# Editing a minibinder against a DUF1795 protein

The target, a DUF1795 domain-containing protein from Micrococcaceae: MENRMTAGPLSLELPSGWEPGPGIAGTDAIALAPADSAGGFRPNLVVNSEPFSGSTAKLSTVVLATHQVTMSDYHLIDVEAWDGLASEGRRFEFMHRQGGLLLHCIQYTASLNGLATHVTFSCAEDQLARWDAALLECAETIGASA

The starting binder, 87 residues long: DEKKTIEFEYGDEEYVIEFVEDDDDDYWTFKIKDDDDDEFVLDIYKNPDDQIFLGMWDDEDDKLLGFFKLEKDDDEDELVATEITKL

Structure prediction before any mutation:
Amino acid sequence: MENRMTAGPLSLELPSGWEPGPGIAGTDAIALAPADSAGGFRPNLVVNSEPFSGSTAKLSTVVLATHQVTMSDYHLIDVEAWDGLASEGRRFEFMHRQGGLLLHCIQYTASLNGLATHVTFSCAEDQLARWDAALLECAETIGASA
Amino acid sequence: DEKKTIEFEYGDEEYVIEFVEDDDDDYWTFKIKDDDDDEFVLDIYKNPDDQIFLGMWDDEDDKLLGFFKLEKDDDEDELVATEITKL
Repeated sequence: MENRMTAGPLSLELPSGWEPGPGIAGTDAIALAPADSAGGFRPNLVVNSEPFSGSTAKLSTVVLATHQVTMSDYHLIDVEAWDGLASEGRRFEFMHRQGGLLLHCIQYTASLNGLATHVTFSCAEDQLARWDAALLECAETIGASA
Repeated sequence: DEKKTIEFEYGDEEYVIEFVEDDDDDYWTFKIKDDDDDEFVLDIYKNPDDQIFLGMWDDEDDKLLGFFKLEKDDDEDELVATEITKL
């Protein structure tokens, strides 16, 4: 059946075996890795968006500032240009601690129709090697929803 | 956005500083060029809680060089930049 998820202003094809998760307030959608994933943390993908009308440069700095204010033990690994969607975007790679676990995160951010849109993958550090190729393929499918 | 430009000479070289403030009065950029067209961007963002952040960017590569939080020094009437991300 279809593996494409519609998440507010975006749609994307989930990695193989991933499934849509329960709705969470403040998000457009969530998806979860297969329930048999190892490591006491279930890798997940979150789509969220908010109104935004500034430049891509400003959005990048706003994202970094928000990470610093809201996350524990935040550590930025990389920021690079991302050409997904119809506008300039950024890919952030970073770590932070949640519930005692060190999480590895990859976030794709771009503006779309007056919204800042974000697709954020999170996994425990020991789960990254299993999923990083599938997540790259998933990221290449991110687009505006119909 | 408002854009202002400052040009000056020091020694035998000319420098240009471009300053831009966005319409929301919470984001400022300074782009600095010298005679060799080396570009350096410094931006400042004030979030809704009045916390102030400073980013240093290599404009040609869209690369973050450093990210800092500005905090007031208790002993002096001055701001101190604390690096929060090192690349």

The binder lays its strands across a target helix running from A57 to V69 and reaches a neighboring strand bearing L76 and V79. The site mixes nonpolar surface with polar groups, including target K58 and T61.

All structures and binding effects here are computed, not measured, and may be mistaken. Each step edits the baseline, the best design so far, and edited residues are always the binder's.

## Step 1: D62→R

Binder D62, on a strand, only grazes target R90. Would D62→R be a step backward? No, the prediction is more like standing still, and the baseline stays. Arginine meets target A81 and forms a salt bridge with D83, but its positive charge lies near target R90, which may cancel the benefit.

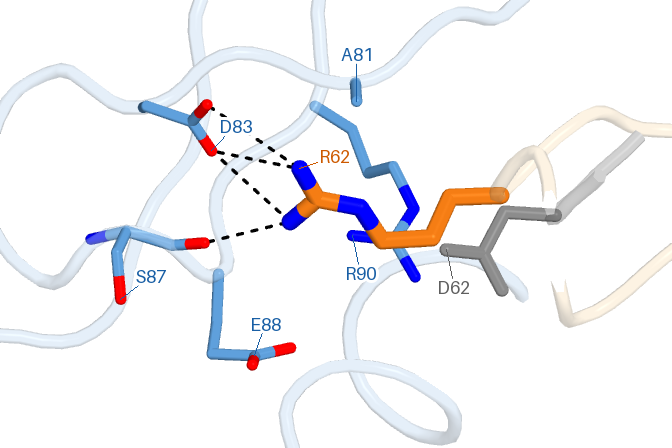
D62→R near target A81, D83, E88 and R90, with the old side chain gray, the new one orange and target residues blue. Here and below, any dashes link polar atoms that lie close in one sampled model; some don't hold up in repeat predictions, and the text doesn't count them.

## Step 2: L64→W/F67→W/T85→V/L87→W

Binder L64 touches target L64 and V79, binder F67 covers target T61, L64 and A65, and binder T85 and L87 meet target L76. Do these edits sacrifice binding strength? Yes, predicted strength falls sharply, and they are dropped. No reliable arrangement emerges; three tryptophans may overcrowd the interface.

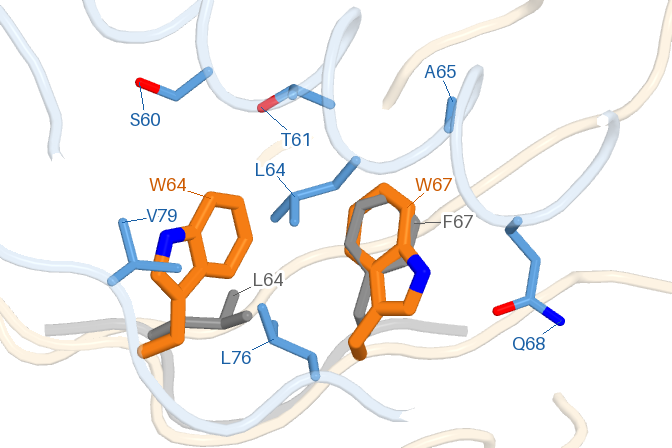
F67→W and L64→W beside target T61, L64, A65 and V79.

## Step 3: D26→W/F53→T/I84→Y/L87→Y

Binder D26 pairs with target K58, and binder F53 covers target A65, Q68 and V69. Binder I84 and L87 touch target Q68 and L76, respectively. Briefly: these edits and binding? They badly impair it in the model and are discarded. The binder's placement becomes uncertain. Losing a charge pair or an aromatic ring could hurt, but neither is tested alone here.

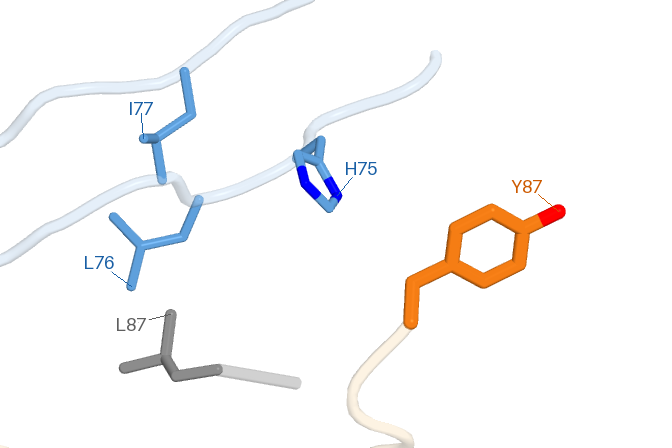
L87→Y near target H75, L76 and I77, with the variant laid onto the earlier pose.

## Step 4: L64→N

Binder L64 rests on target L64 and V79. Would L64→N set the design back? No, predicted binding holds about level, and leucine stays. Asparagine touches target L76 instead, while binder W57 reaches target V79, perhaps compensating.

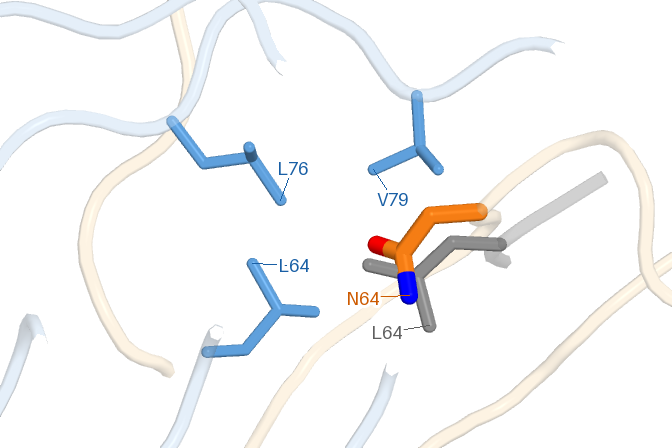
L64→N beside target L64, L76 and V79.

## Step 5: D43→Y

Binder D43, on a strand, sits against target T61 and hydrogen-bonds to it. Does D43→Y sacrifice strength? Yes, the predicted loss is large, so aspartate stays. The complex has no dependable pose. A bulky ring probably cannot fit where a short carboxylate meets the threonine's hydroxyl.

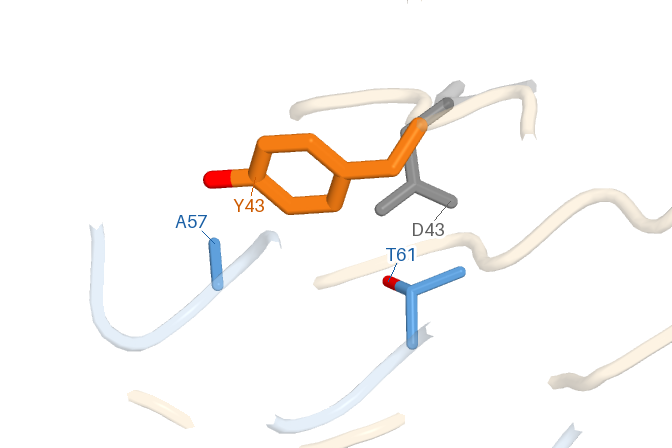
D43→Y beside target A57 and T61.

## Step 6: D26→E/F53→W/L64→F/L87→A

In order, these binder residues contact target K58, the helix around A65, the L64 and V79 patch, and L76. What do the edits do to binding? They severely weaken the prediction and are dropped. Docking becomes uncertain. Although charge and nonpolar character are preserved, the altered sizes may spoil the fit.

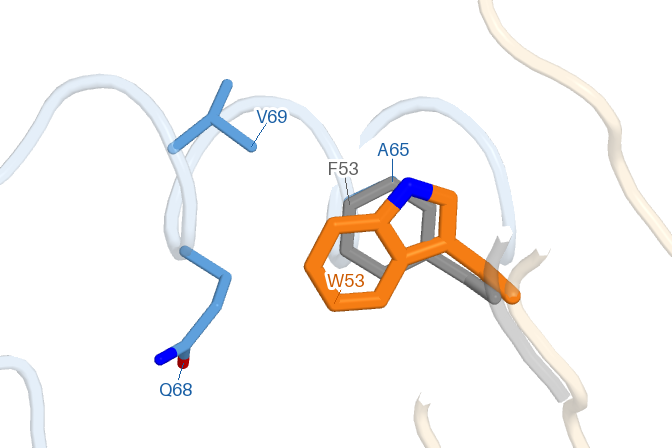
F53→W beside target A65, Q68 and V69.

## Step 7: D62→R/L87→I

Binder D62 skims target R90, and the terminal binder L87 touches target L76. Would this pair be a step backward? No, computed binding is about the same, and the baseline stands. Arginine touches target A81 without a salt bridge, while isoleucine shifts to target H75 and M95, apparently trading one nonpolar contact for another.

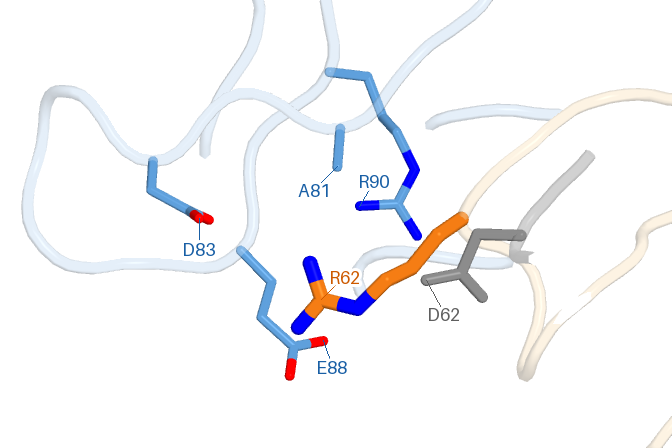
D62→R near target A81, D83, E88 and R90.

## Step 8: L64→M/F67→H

Binder L64 covers target L64 and V79, while binder F67 lies on target T61, L64 and A65. Does this pair cost strength? Yes, a great deal in the model, so it is discarded. No convincing complex forms. Polar histidine may suit this largely nonpolar patch poorly, though methionine could share the blame.

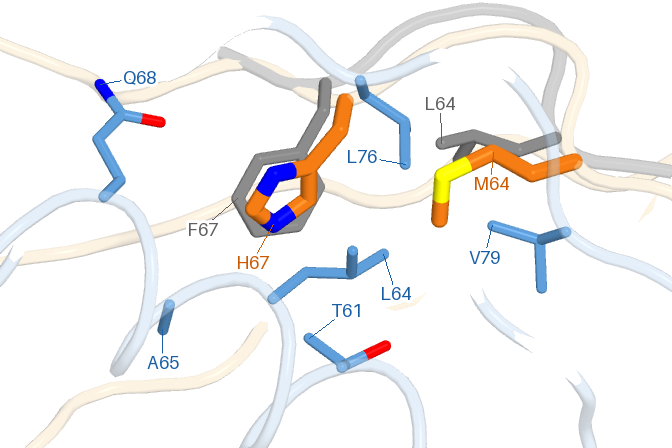
F67→H and L64→M near target T61, L64, A65 and V79.

## Step 9: D43→G/G66→A/T85→S/L87→N

Binder D43 bonds to target T61, binder G66 has no lasting contact, and binder T85 and L87 lean on target L76. Briefly: these edits and binding? They impair predicted binding and are left behind. Glycine loses target T61, alanine adds no contact, and serine and asparagine only brush target L76. Thinner packing at both places is a plausible cause.

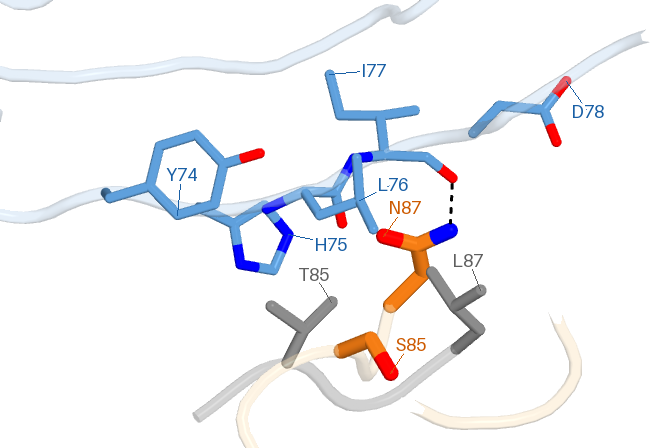
L87→N and T85→S near target H75, L76 and I77.

## Step 10: E7→F/D49→N

Neither binder E7, on the first strand, nor D49, in a loop, keeps contact with the target. Would these edits be a step backward? No, a predicted step forward, and both enter the baseline. Neither new residue touches the target either. Binder W57 gains target V79, while binder D22 and D24 lose their salt bridges to target K58. These shifts do not clearly explain the gain.

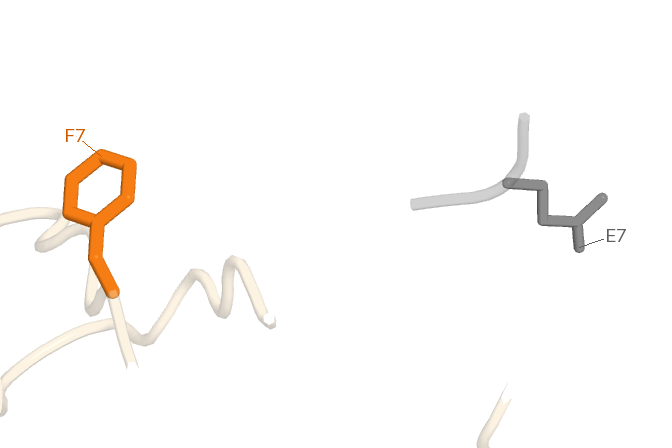
E7→F, with the old binder laid onto the new pose and no target residue close enough to draw.

## Step 11: D62→R

Binder D62 now forms a salt bridge with target R90 but sits near the like-charged target E88. Does D62→R sacrifice strength? No, predicted strength improves, and the edit joins the baseline. Arginine pairs with target D83 and E88 and makes a backbone hydrogen bond with A81, while binder D61 takes over target R90. This better charge matching may explain why an edit that was neutral in step 1 helps in the new background.

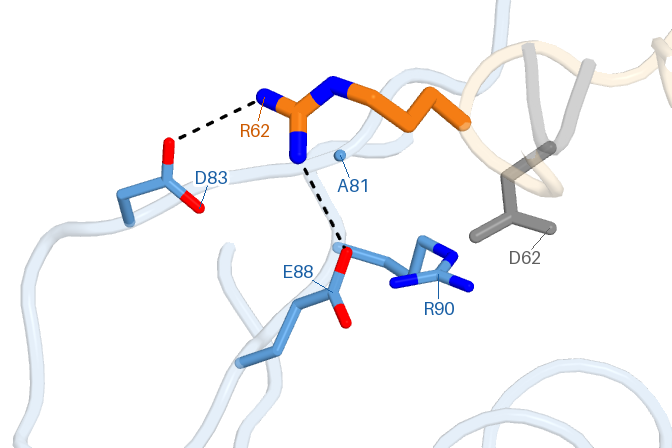
D62→R among target A81, D83, E88 and R90.

## Step 12: D26→Q

Binder D26, in a loop, forms a salt bridge with target K58. What does D26→Q do to binding? It sharply impairs it in the model, so aspartate stays. Neutral glutamine holds no contact, and binder F67 slips off target A65. With binder D22 and D24 already disengaged, this charge pair probably anchors the loop.

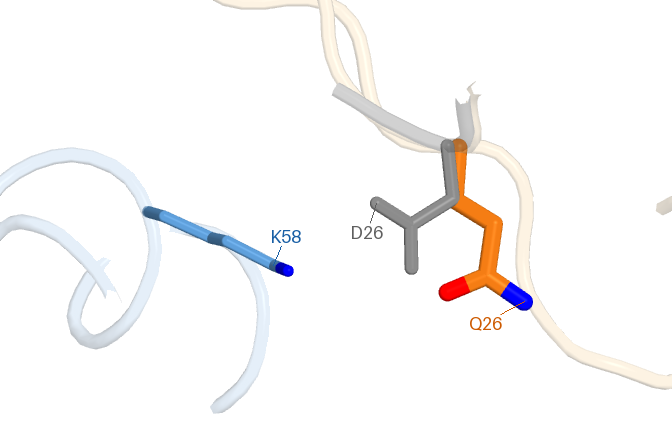
D26→Q near target K58.

## Step 13: Y45→F/F53→Y/R62→G/T85→K

Binder Y45 covers target T61, V62 and A65, and binder F53 covers target A65, Q68 and V69. Binder R62 pairs with target D83 and E88, and binder T85 touches target L76. Would these edits be a step backward? Yes, predicted binding worsens greatly, and they are dropped. The rings keep most contacts, but glycine forfeits the salt bridges and lysine scarcely reaches target L76. Losing arginine is a likely contributor, though not isolated.

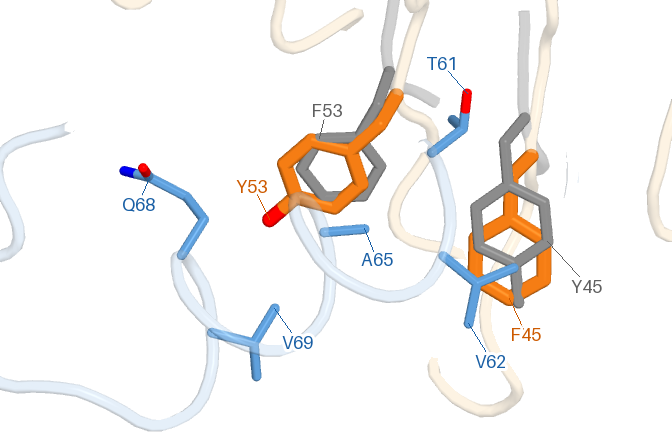
F53→Y and Y45→F along target T61, V62, A65, Q68 and V69.

## Step 14: W57→M/L87→F

Binder W57 spans target S60, V79 and R90, while binder L87 touches target L76 and I77. Do these edits sacrifice strength? Yes, modelled strength declines, and the baseline stands. Phenylalanine extends to target D78, but methionine finds no stable contact, and binder D61 releases target R90. The broad tryptophan ring seems hard to replace.

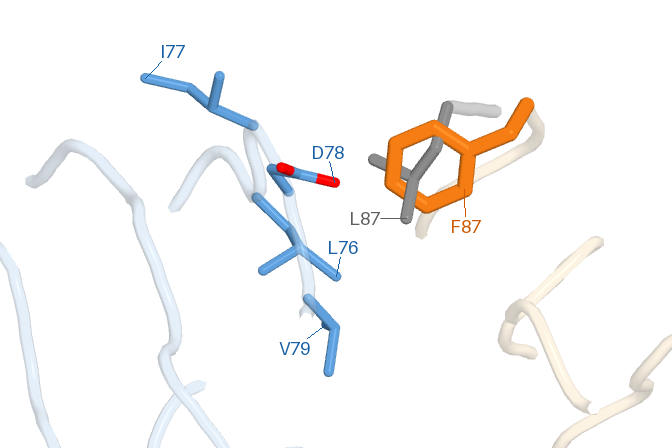
L87→F beside target L76, I77, D78 and V79.

## Step 15: R62→Q/L64→F

Binder R62 engages target A81, D83 and E88. Binder L64 touches target L64 and V79, bonding to the latter's backbone. Briefly: this pair and binding? It greatly impairs the prediction and is discarded. Phenylalanine adds target L76 but loses the backbone bond, and glutamine makes no salt bridges. The extra packing apparently cannot replace these polar links.

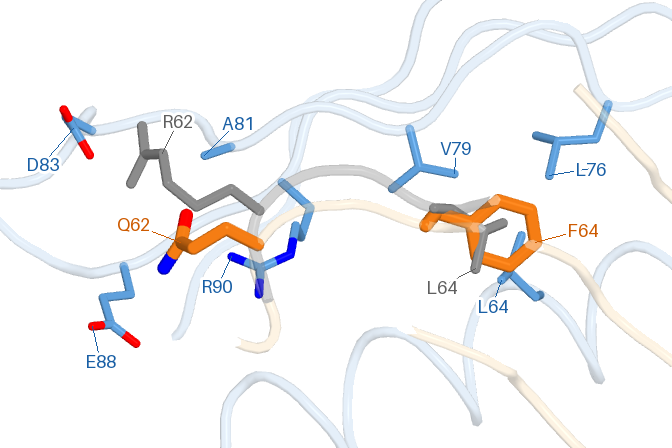
L64→F and R62→Q near target L64, L76, V79, D83 and E88.

## Step 16: Y27→Q

Binder Y27, on a strand, lies against target A57 and K58. Would Y27→Q set the design back? Yes, expected binding worsens, so tyrosine stays. Glutamine still touches target K58 and bonds to its backbone, but binder D26 loses its salt bridge. The ring may help hold the lysine in place for that pairing.

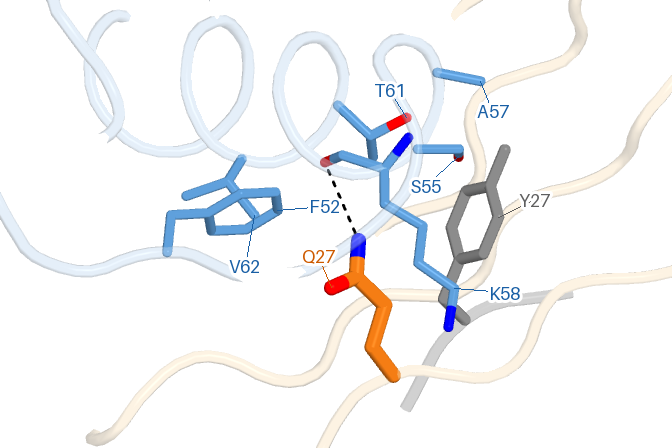
Y27→Q near target A57, K58 and T61.

## Step 17: G55→A/K72→E/D77→L/E83→L

Binder G55, K72 and D77 have no persistent target contacts, while binder E83 hydrogen-bonds to target Q68. Do these edits sacrifice strength? No, predicted strength improves, and all four enter the baseline. Only alanine touches the target, at T61, to which binder D43 and W57 now also hydrogen-bond. Its methyl group may fill a small gap, although the other edits could contribute.

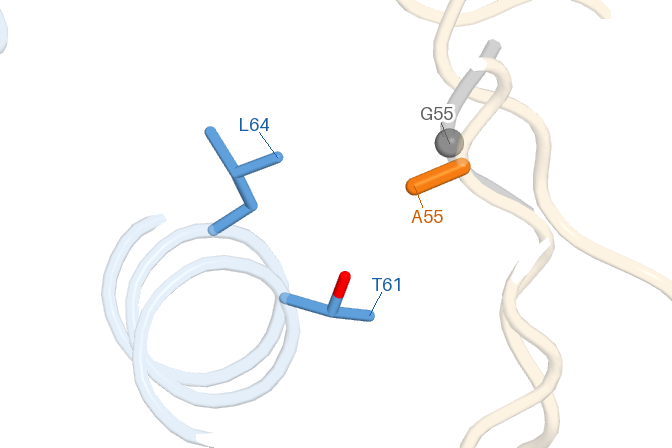
G55→A beside target T61 and L64.

## Step 18: F53→L/A55→M/F67→Y/L87→K

Binder F53 covers target A65, Q68 and V69, and binder A55 meets target T61. Binder F67 touches target L64 and A65, and binder L87 spans target L76 to D78. What happens to binding? It is predicted to suffer badly, so the edits are dropped. Methionine adds target L64 and tyrosine bonds to that residue's backbone, but leucine keeps only target A65 and lysine merely grazes target H75. Binder D43 also loses target T61, possibly crowded out by methionine.

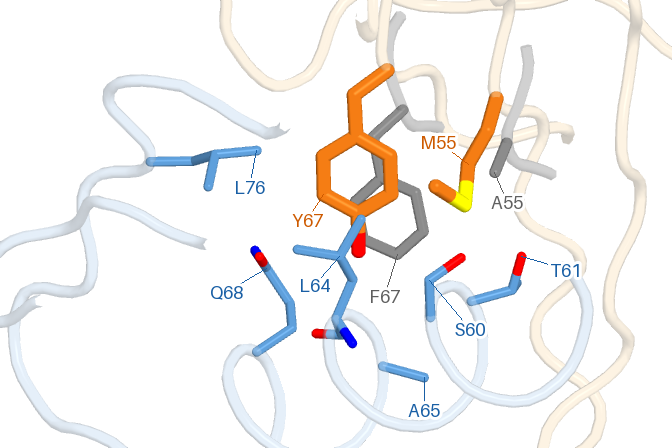
F67→Y and A55→M near target T61, L64, A65 and L76.

## What this target wants

The best design comes from step 17 and carries E7→F/D49→N/G55→A/D62→R/K72→E/D77→L/E83→L. It is predicted to bind far better than the start, with a confidently modelled interface.

Its sequence: DEKKTIFFEYGDEEYVIEFVEDDDDDYWTFKIKDDDDDEFVLDIYKNPNDQIFLAMWDDEDRKLLGFFKLEEDDDELELVATLITKL

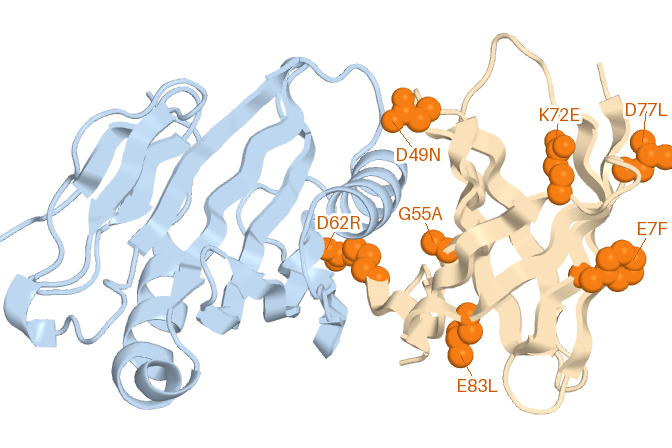
The final complex, with the target pale blue, the binder pale orange and side chains that differ from the start as orange spheres.

The predictions favor matched charges at the edges of the site. Binder D26 supplies a negative charge for target K58, with the ring of binder Y27 alongside. Binder R62 supplies a long, positive side chain for target D83 and E88, though its benefit depends on the background.

In the center, they favor a close fit around target T61: a short hydrogen-bond acceptor at binder 43 and a small side chain at 55. Aromatic binder residues Y45, F53, W57 and F67 cover the helix, while binder L64, T85 and L87 meet the target strand around L76 and V79. Binder 64 tolerates asparagine, but most other preferences for these covering residues rest on grouped edits and are less certain.

The predictions argue against neutralizing binder D26, replacing the ring at 27 with glutamine or putting a bulky ring at 43. More tentatively, they discourage removing R62 or W57, placing polar residues at 87, and enlarging several interface side chains at once.